Side-chain substitutions in a minibinder against peroxiredoxin 1

The target is peroxiredoxin 1 from Nephromycida.

Target sequence: MSSSYTSEVFVSKEAPNFECEAFMPNGEFETVKLSDYKDKKWVLLFFYPFNFTFVCPSEIIAFSDSMEEFEKRGVQILGCSVDSKFAHRTWTRLPTSEGGIGQIKYPLLADVNKTIAKQFGVLHTDGMALRGTFIIDKNGVVQTSSINNAPIGRSVDETLRIVDACQHFEKYGEVCPMNWRKGKRAMNPTPEGVASYLLNKKVTSENGTENTVQN

Starting binder sequence: GEELREYFSEEEIEELKEYAKMFRQLEEKFKYQARQLAEAFKNRKKYKEEYEEDDDGEEEDFDFEKLFKALRKWYLKFMKQALKEMLEVILRR

Predicted starting complex, target first:
Amino acid sequence: MSSSYTSEVFVSKEAPNFECEAFMPNGEFETVKLSDYKDKKWVLLFFYPFNFTFVCPSEIIAFSDSMEEFEKRGVQILGCSVDSKFAHRTWTRLPTSEGGIGQIKYPLLADVNKTIAKQFGVLHTDGMALRGTFIIDKNGVVQTSSINNAPIGRSVDETLRIVDACQHFEKYGEVCPMNWRKGKRAMNPTPEGVASYLLNKKVTSENGTENTVQN
Amino acid sequence: GEELREYFSEEEIEELKEYAKMFRQLEEKFKYQARQLAEAFKNRKKYKEEYEEDDDGEEEDFDFEKLFKALRKWYLKFMKQALKEMLEVILRR
């Protein structure tokens, strides 16, 4: 049981800032600051245990293959592990047929000193990151967090679903109920809105059409 | 002369040190994953014995020797790529 540190992340509060060396999609090394995205883009920050694994390139590649969907939503993806920027570059320079990850369309952060993993509460006692996923809005506020143990891969589709729900609430002030996906009804956060949703859900649940909401 | 410090910039020396660290990390990561693979194989064999499963036709799905060779081959490819990159730093001069 870990007792050596406490996460600085509180969902609904501003994420801790960091400055970190990264391997960029253009093949260069740059310094990335989380605060550079405030007022510009949402951030999807995800952690993974380490480079050069037999099992694990699938998530990194899947997020890269879905980059267009995240770009449409104004989301910057940042991948993060405890590996150096040189290890990131080496891994991208091998094709997937040879165990590499190939060209990756988002920055890979080099959390060599493990400070970012500690800040976000994902550093395991073995010195590697757990599979943490953090969605941070344009105000730098953490809207959702999840942490999977190392053997449990993540879902790009679920990540996109959650981004959609966060952005729907931001734009319309509606609460996104269970299993909500973009295009479905949401609830006004008032007693009348909740009652209306529950009544209509019982009568019309199979069609699930998103209703326009006045704020 | 033969003064290595004068032969490489400080940035190049730090990069070469990072590759040296990467080679050690690749070796340790290979050992770690090879152990995980061996544990998985041992646990699958133990499970078959405890539950009396007839599994003669499924050895191809968990062929330890084949998977270990593939793992070793991948780590050699990682090391070869890192070596190529390190040599590029050395020879760029």

All structures and outcomes here come from computed predictions of the interface, and no affinity was measured.

The first variant changed binder Trp74 to Ile and Phe78 to Gly, with the starting design as the reference. Trp74 had rested on target Phe54 and Gly99, and Phe78 on target Phe52, Trp91, Leu94 and Gly99. Predicted affinity was far lower, and the model could not place the binder reliably. Losing both rings probably left a hydrophobic patch uncovered, and glycine also tends to weaken a helix. The starting design remained the reference.

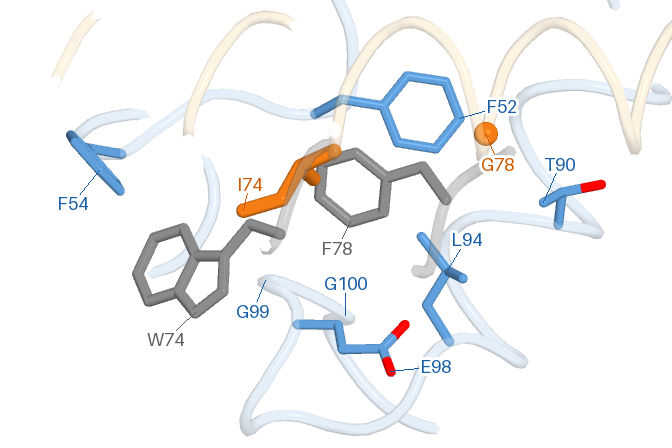
Trp74 to Ile and Phe78 to Gly near target Phe52, Phe54, Leu94 and Gly99, with old side chains gray, new ones orange and target residues blue. The close-ups each come from a single predicted structure, whose polar contacts are dashed; a bond that most other predictions lack is treated as absent in the text.

The second variant changed binder Lys29 to Arg and Glu85 to Asn. Lys29 had lain against target Phe50 and Phe52 and formed a salt bridge with Asp83. Glu85 had touched target Thr90 and Arg93, with a hydrogen bond to the former and a salt bridge to the latter. The modelled interaction got stronger, and this variant became the reference. Arg29 kept Phe50 and Asp83, left Phe52, and added a hydrogen bond to the backbone of target Asn51. Asn85 hydrogen-bonded to Thr90 and Arg93, while binder Glu88 took over the salt bridge. Arginine's guanidinium group can serve several partners at once, which may have helped, but neither substitution was tested alone.

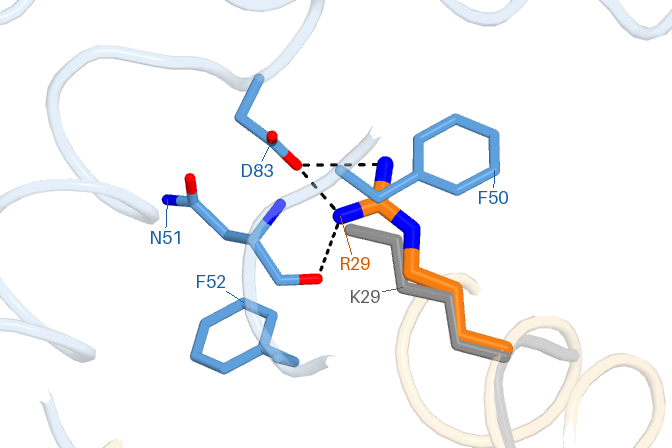
Lys29 to Arg beside target Phe50, Asn51, Phe52 and Asp83.

Next came binder Leu37 to Thr and Phe78 to Ala. Leu37 had no consistent contact with the target, whereas Phe78 sat among target Phe52, Trp91, Leu94 and Gly99. This variant was less likely to bind, by the model, and was dropped. Thr37 only grazed target Phe54, and binder Asn85 settled against target Arg93. Ala78 reached Phe52 alone, suggesting that a methyl group was too small for the space the ring had filled.

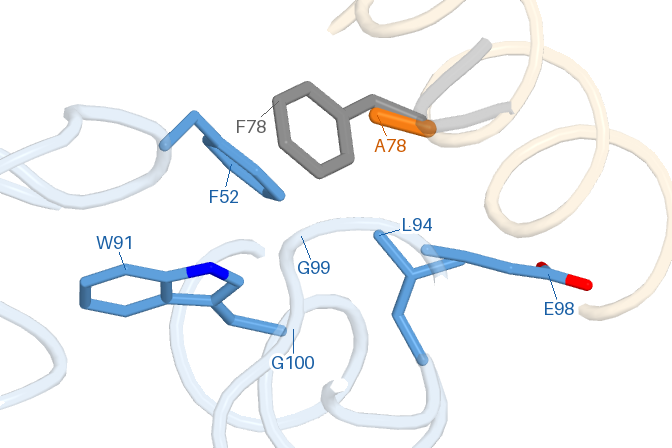
Phe78 to Ala among target Phe52, Trp91, Leu94 and Gly99.

The fourth variant changed binder Leu26 to Val and Ala70 to Trp. Leu26 had leaned on target Phe52, and Ala70 had no stable partner on the target. The pair was expected to reduce affinity, so the reference stood. Val26 still met Phe52, and Trp70 found no lasting contact. However, binder Tyr75 lost both its packing against Phe52 and its hydrogen bond to that residue's backbone. Either substitution may have shifted the fit, which shows why contacts away from the altered positions deserve checking.

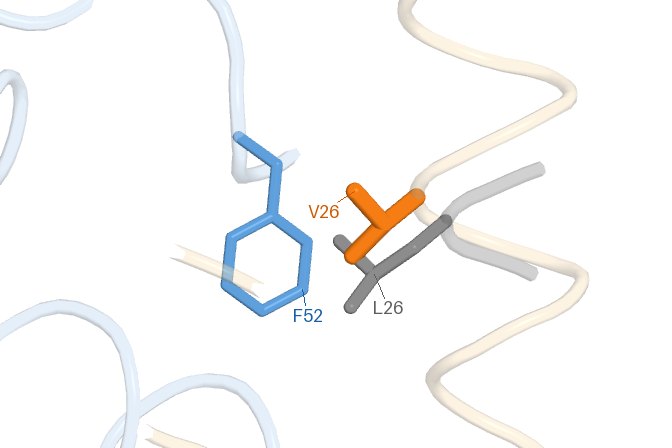
Leu26 to Val next to target Phe52.

In the fifth variant, binder Gln33 went to Asn and Lys77 to Asn. Gln33 had been touching target Thr53, and Lys77 target Glu98. Predicted affinity was about the same, and neither substitution was kept. Asn33 formed a hydrogen bond to the backbone of Phe52, and Asn77 to the backbone of Glu98. Short amides suit exposed loop backbone, but here the new bonds may only have made up for the packing they replaced.

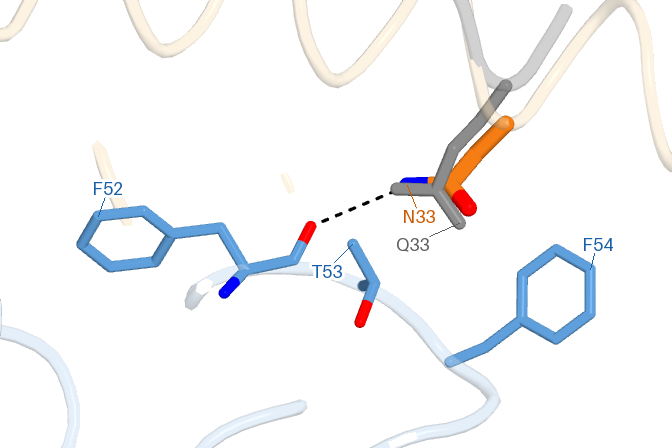
Gln33 to Asn beside target Phe52, Thr53 and Phe54.

The sixth variant combined binder Met22 to Ala with Leu26 to Asn. Met22 had stretched across target Phe52, Phe86, Ala87 and Thr90, with Leu26 also on Phe52. The substitutions were predicted to destabilize the complex severely and were discarded. No dependable binding arrangement emerged. Alanine lacks methionine's reach, and asparagine brings a polar group to an aromatic surface, so the hydrophobic cover over Phe52 was probably lost.

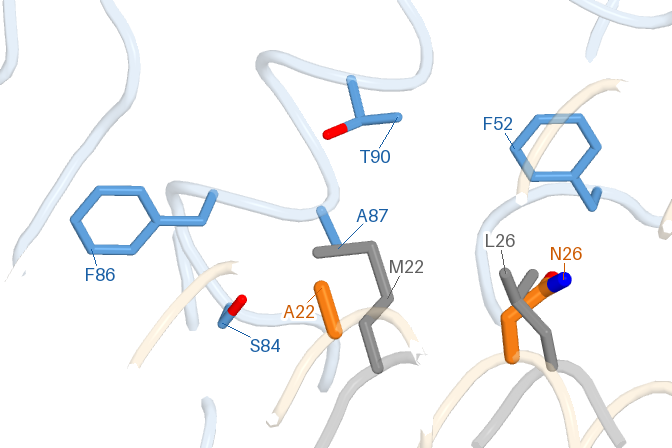
Met22 to Ala and Leu26 to Asn near target Phe52, Phe86, Ala87 and Thr90.

Binder Glu18 to Arg and Leu26 to Met followed. Glu18 had rested on target Phe86, and Leu26 on target Phe52. By the model, this variant was much less likely to bind, and the reference was unchanged. Its position on the target was too uncertain to yield contacts. A positive charge might be unwelcome near target Lys85 and Arg89, although the more flexible methionine could also have contributed.

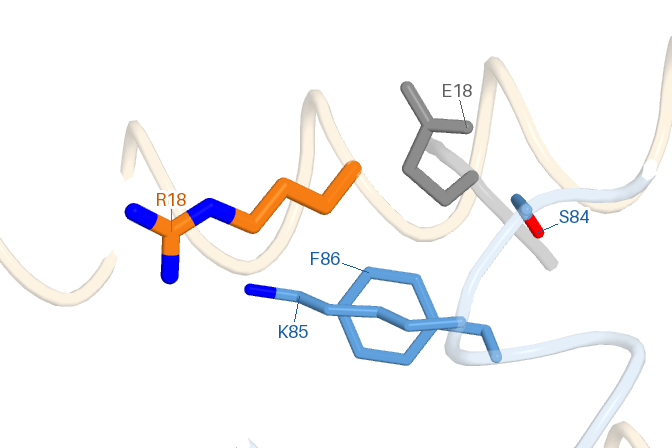
Glu18 to Arg near target Ser84, Lys85 and Phe86.

The eighth variant changed binder Trp74 to Leu and Gln81 to Trp. Trp74 had covered target Phe54, Glu98 and Gly99, while Gln81 lay along target Thr90, Arg93 and Leu94. The modelled interaction became much weaker, and the variant was set aside. Leu74 no longer reached Glu98, and Trp81 lost Thr90. Binder Tyr32 gained contact with target Met128, but binder Tyr19 and Met22 came away from target Phe86, and binder Tyr75 stopped packing against Phe52. Such scattered losses suggest that redistributing bulk along the second helix changed how the whole binder sat.

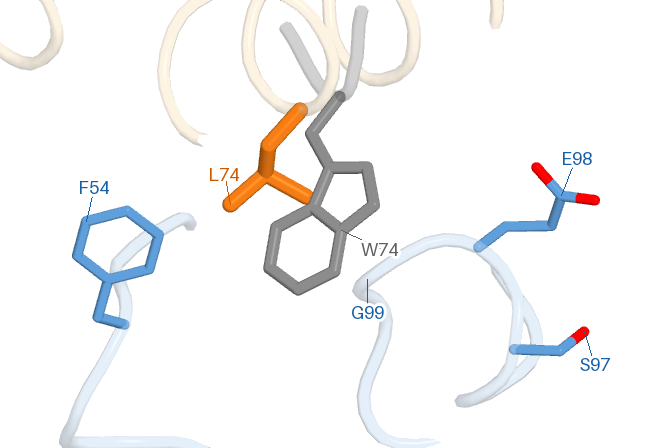
Trp74 to Leu beside target Phe54, Ser97, Glu98 and Gly99.

The ninth variant changed binder Glu18 to Lys and Gln33 to Glu. These residues had touched target Phe86 and Thr53, respectively. Predicted affinity fell sharply, and neither was carried forward. The model settled on no reliable complex. Lys18 repeated the charge reversal of Arg18 and may have met the same repulsion. Glutamate at 33, unlike either amide, cannot donate a hydrogen bond to a backbone carbonyl, so both substitutions were plausible causes.

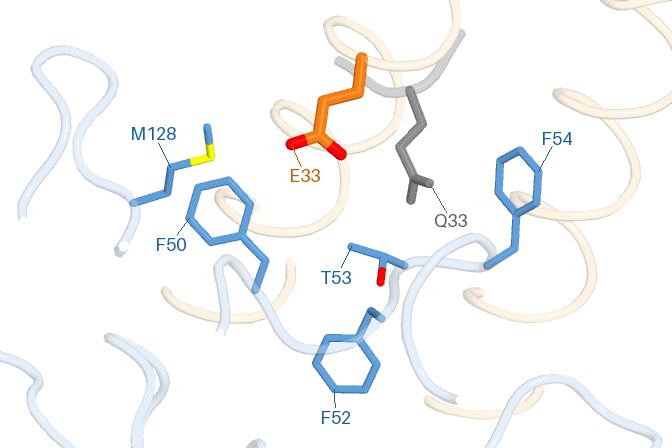
Gln33 to Glu near target Phe52, Thr53 and Phe54, with the variant laid onto the earlier design's pose.

Binder Tyr19 to Arg was then paired with Leu26 to Met. Tyr19 had lain against target Phe86 and hydrogen-bonded to Arg89, while Leu26 met target Phe52. This combination was expected to reduce affinity greatly, and the reference was retained. There was no trustworthy placement to inspect. Arg19 would remove an aromatic partner for Phe86 and bring like charge toward Arg89. Yet Met26 had now appeared in two heavy losses, so its share could not be dismissed.

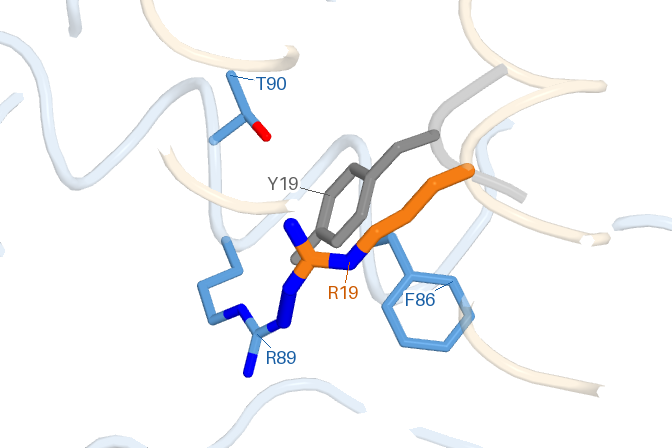
Tyr19 to Arg beside target Phe86, Arg89 and Thr90.

The eleventh variant changed binder Leu71 to Thr and Tyr75 to Glu. Leu71 had touched target Phe54, and Tyr75 had both packed against target Phe52 and hydrogen-bonded to its backbone. The complex was predicted to be strongly destabilized, and the variant was abandoned. Neither new residue held a contact with the target, although binder Tyr32 moved against target Met128. Shorter, polar side chains were presumably a poor match for this phenylalanine-rich loop.

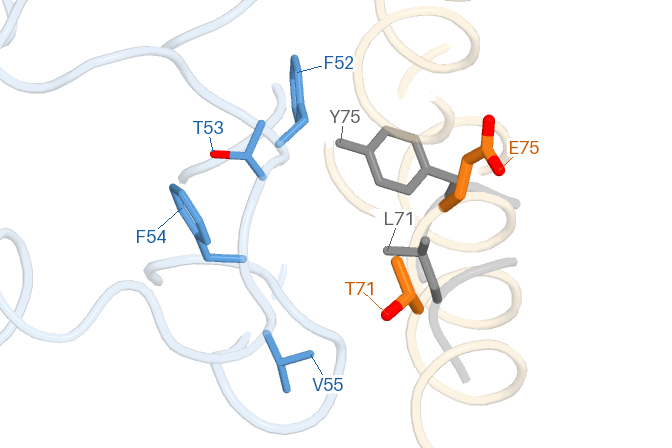
Leu71 to Thr and Tyr75 to Glu near target Phe52, Thr53, Phe54 and Val55.

In the twelfth variant, binder Tyr32 went to His and Tyr75 to Ile. Tyr32 had only brushed target Met128, while Tyr75 engaged both the side chain and the backbone of target Phe52. Binding was far less likely, by the model, so the reference stayed. The binder could not be positioned with confidence. Isoleucine is hydrophobic but has neither ring nor hydroxyl, which suggests that hydrophobicity alone was insufficient at 75, though His32 may have mattered too.

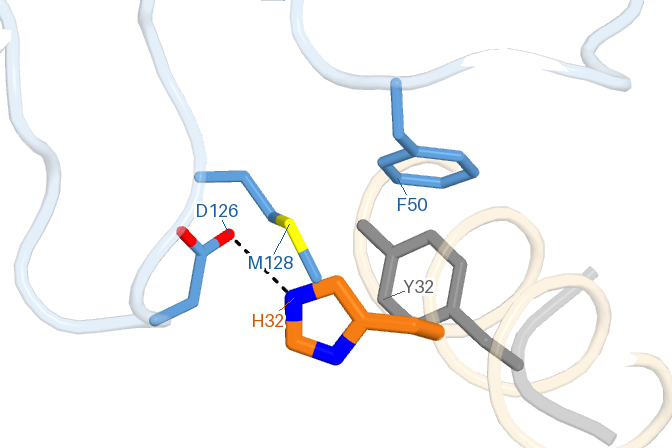
Tyr32 to His near target Phe50, Asp126 and Met128.

The thirteenth variant changed binder Lys77 to Asn and Ala82 to Thr. Lys77 had rested on target Glu98, and Ala82 had only skimmed target Thr90. Predicted affinity was higher, and this design became the reference. Asn77 again hydrogen-bonded to the backbone of Glu98, while Thr82 remained marginal against Thr90. Elsewhere, binder Gln33 gained target Phe50, and binder Leu67 and Ala70 closed onto target Phe54. A snugger fit around that loop may explain the gain. Asn77 had brought no net change when paired with Asn33, so the credit belongs to the present combination.

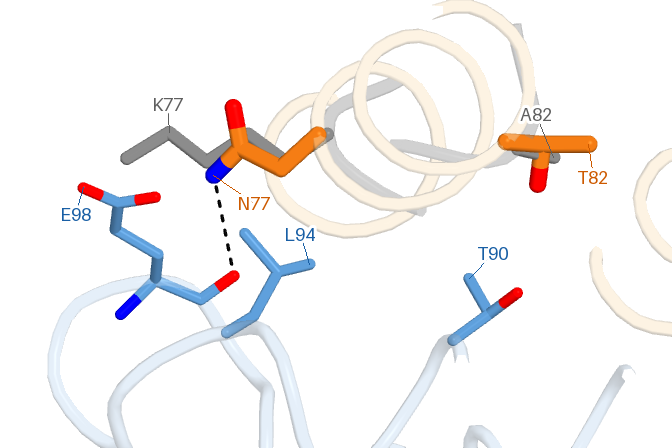
Lys77 to Asn and Ala82 to Thr near target Thr90, Leu94 and Glu98.

Binder Glu15 to Tyr and Phe78 to Trp came next. Glu15 had touched target Phe86 and formed a salt bridge with Arg89, and Phe78 lay among target Phe52, Trp91, Leu94 and Gly99. The modelled interaction was far weaker, and both substitutions were rejected. No credible docking resulted. Tyrosine cannot keep the salt bridge, and tryptophan may have overfilled a space suited to phenylalanine.

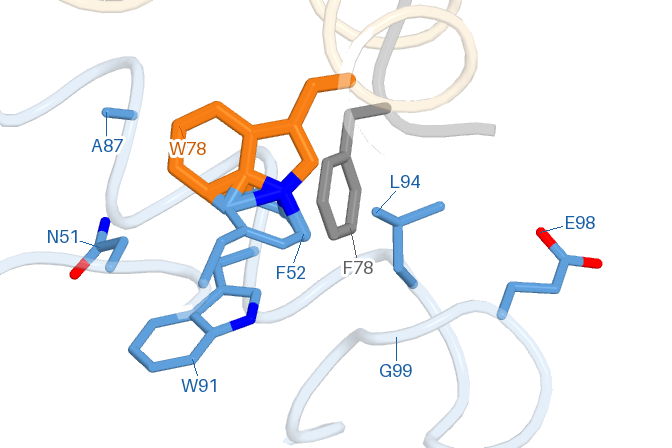
Phe78 to Trp among target Phe52, Trp91, Leu94 and Gly99.

The fifteenth variant changed binder Glu15 to Asp and Asn77 to Asp. Glu15 had engaged target Phe86 and Arg89, and Asn77 the backbone of target Glu98. Predicted affinity was much lower, leaving the reference in place. Again the model gave no reliable arrangement. Asp15 kept the charge but may have fallen short of Arg89, while Asp77 gave up a hydrogen-bond donor and put negative charge beside Glu98.

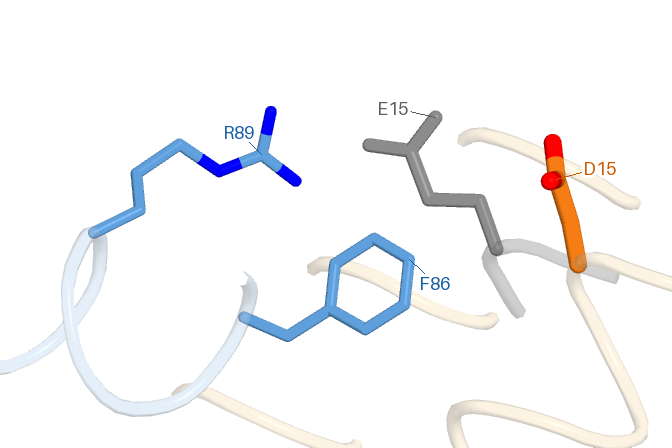
Glu15 to Asp beside target Phe86 and Arg89.

The best design overall was the thirteenth variant, carrying Lys29 to Arg, Lys77 to Asn, Ala82 to Thr and Glu85 to Asn. Its interface was modelled confidently, and it was more likely to bind than the starting design, by the model.

Final binder sequence: GEELREYFSEEEIEELKEYAKMFRQLEERFKYQARQLAEAFKNRKKYKEEYEEDDDGEEEDFDFEKLFKALRKWYLNFMKQTLKNMLEVILRR

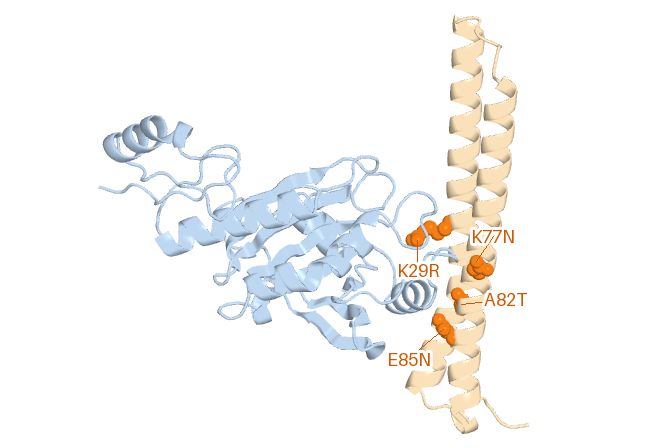
The final complex, with the target pale blue, the binder pale orange and side chains differing from the start as orange spheres.

For this target, the predictions favor hydrophobic cover over its Phe52 and Phe54, supplied by binder Met22, Leu26, Leu71, Trp74, Tyr75 and Phe78. Phenylalanine appears the right size at 78, and tyrosine at 75 adds a backbone hydrogen bond. Around target Phe86 and Arg89, they favor glutamates at binder positions 15 and 18 and tyrosine at 19. Polar partners complete the interface: binder Arg29 for target Asp83 and Asn51, Gln33 and Asn77 for loop backbone, and Gln81, Asn85 and Glu88 around target Thr90 and Arg93.

The predictions argue against shrinking the central hydrophobic residues or making them polar, adding bulk at 78 or 81, placing positive charge at 18 or 19, and placing negative charge at 33, 75 or 77. Because every variant carried a pair of substitutions, each of these preferences is an inference about combinations.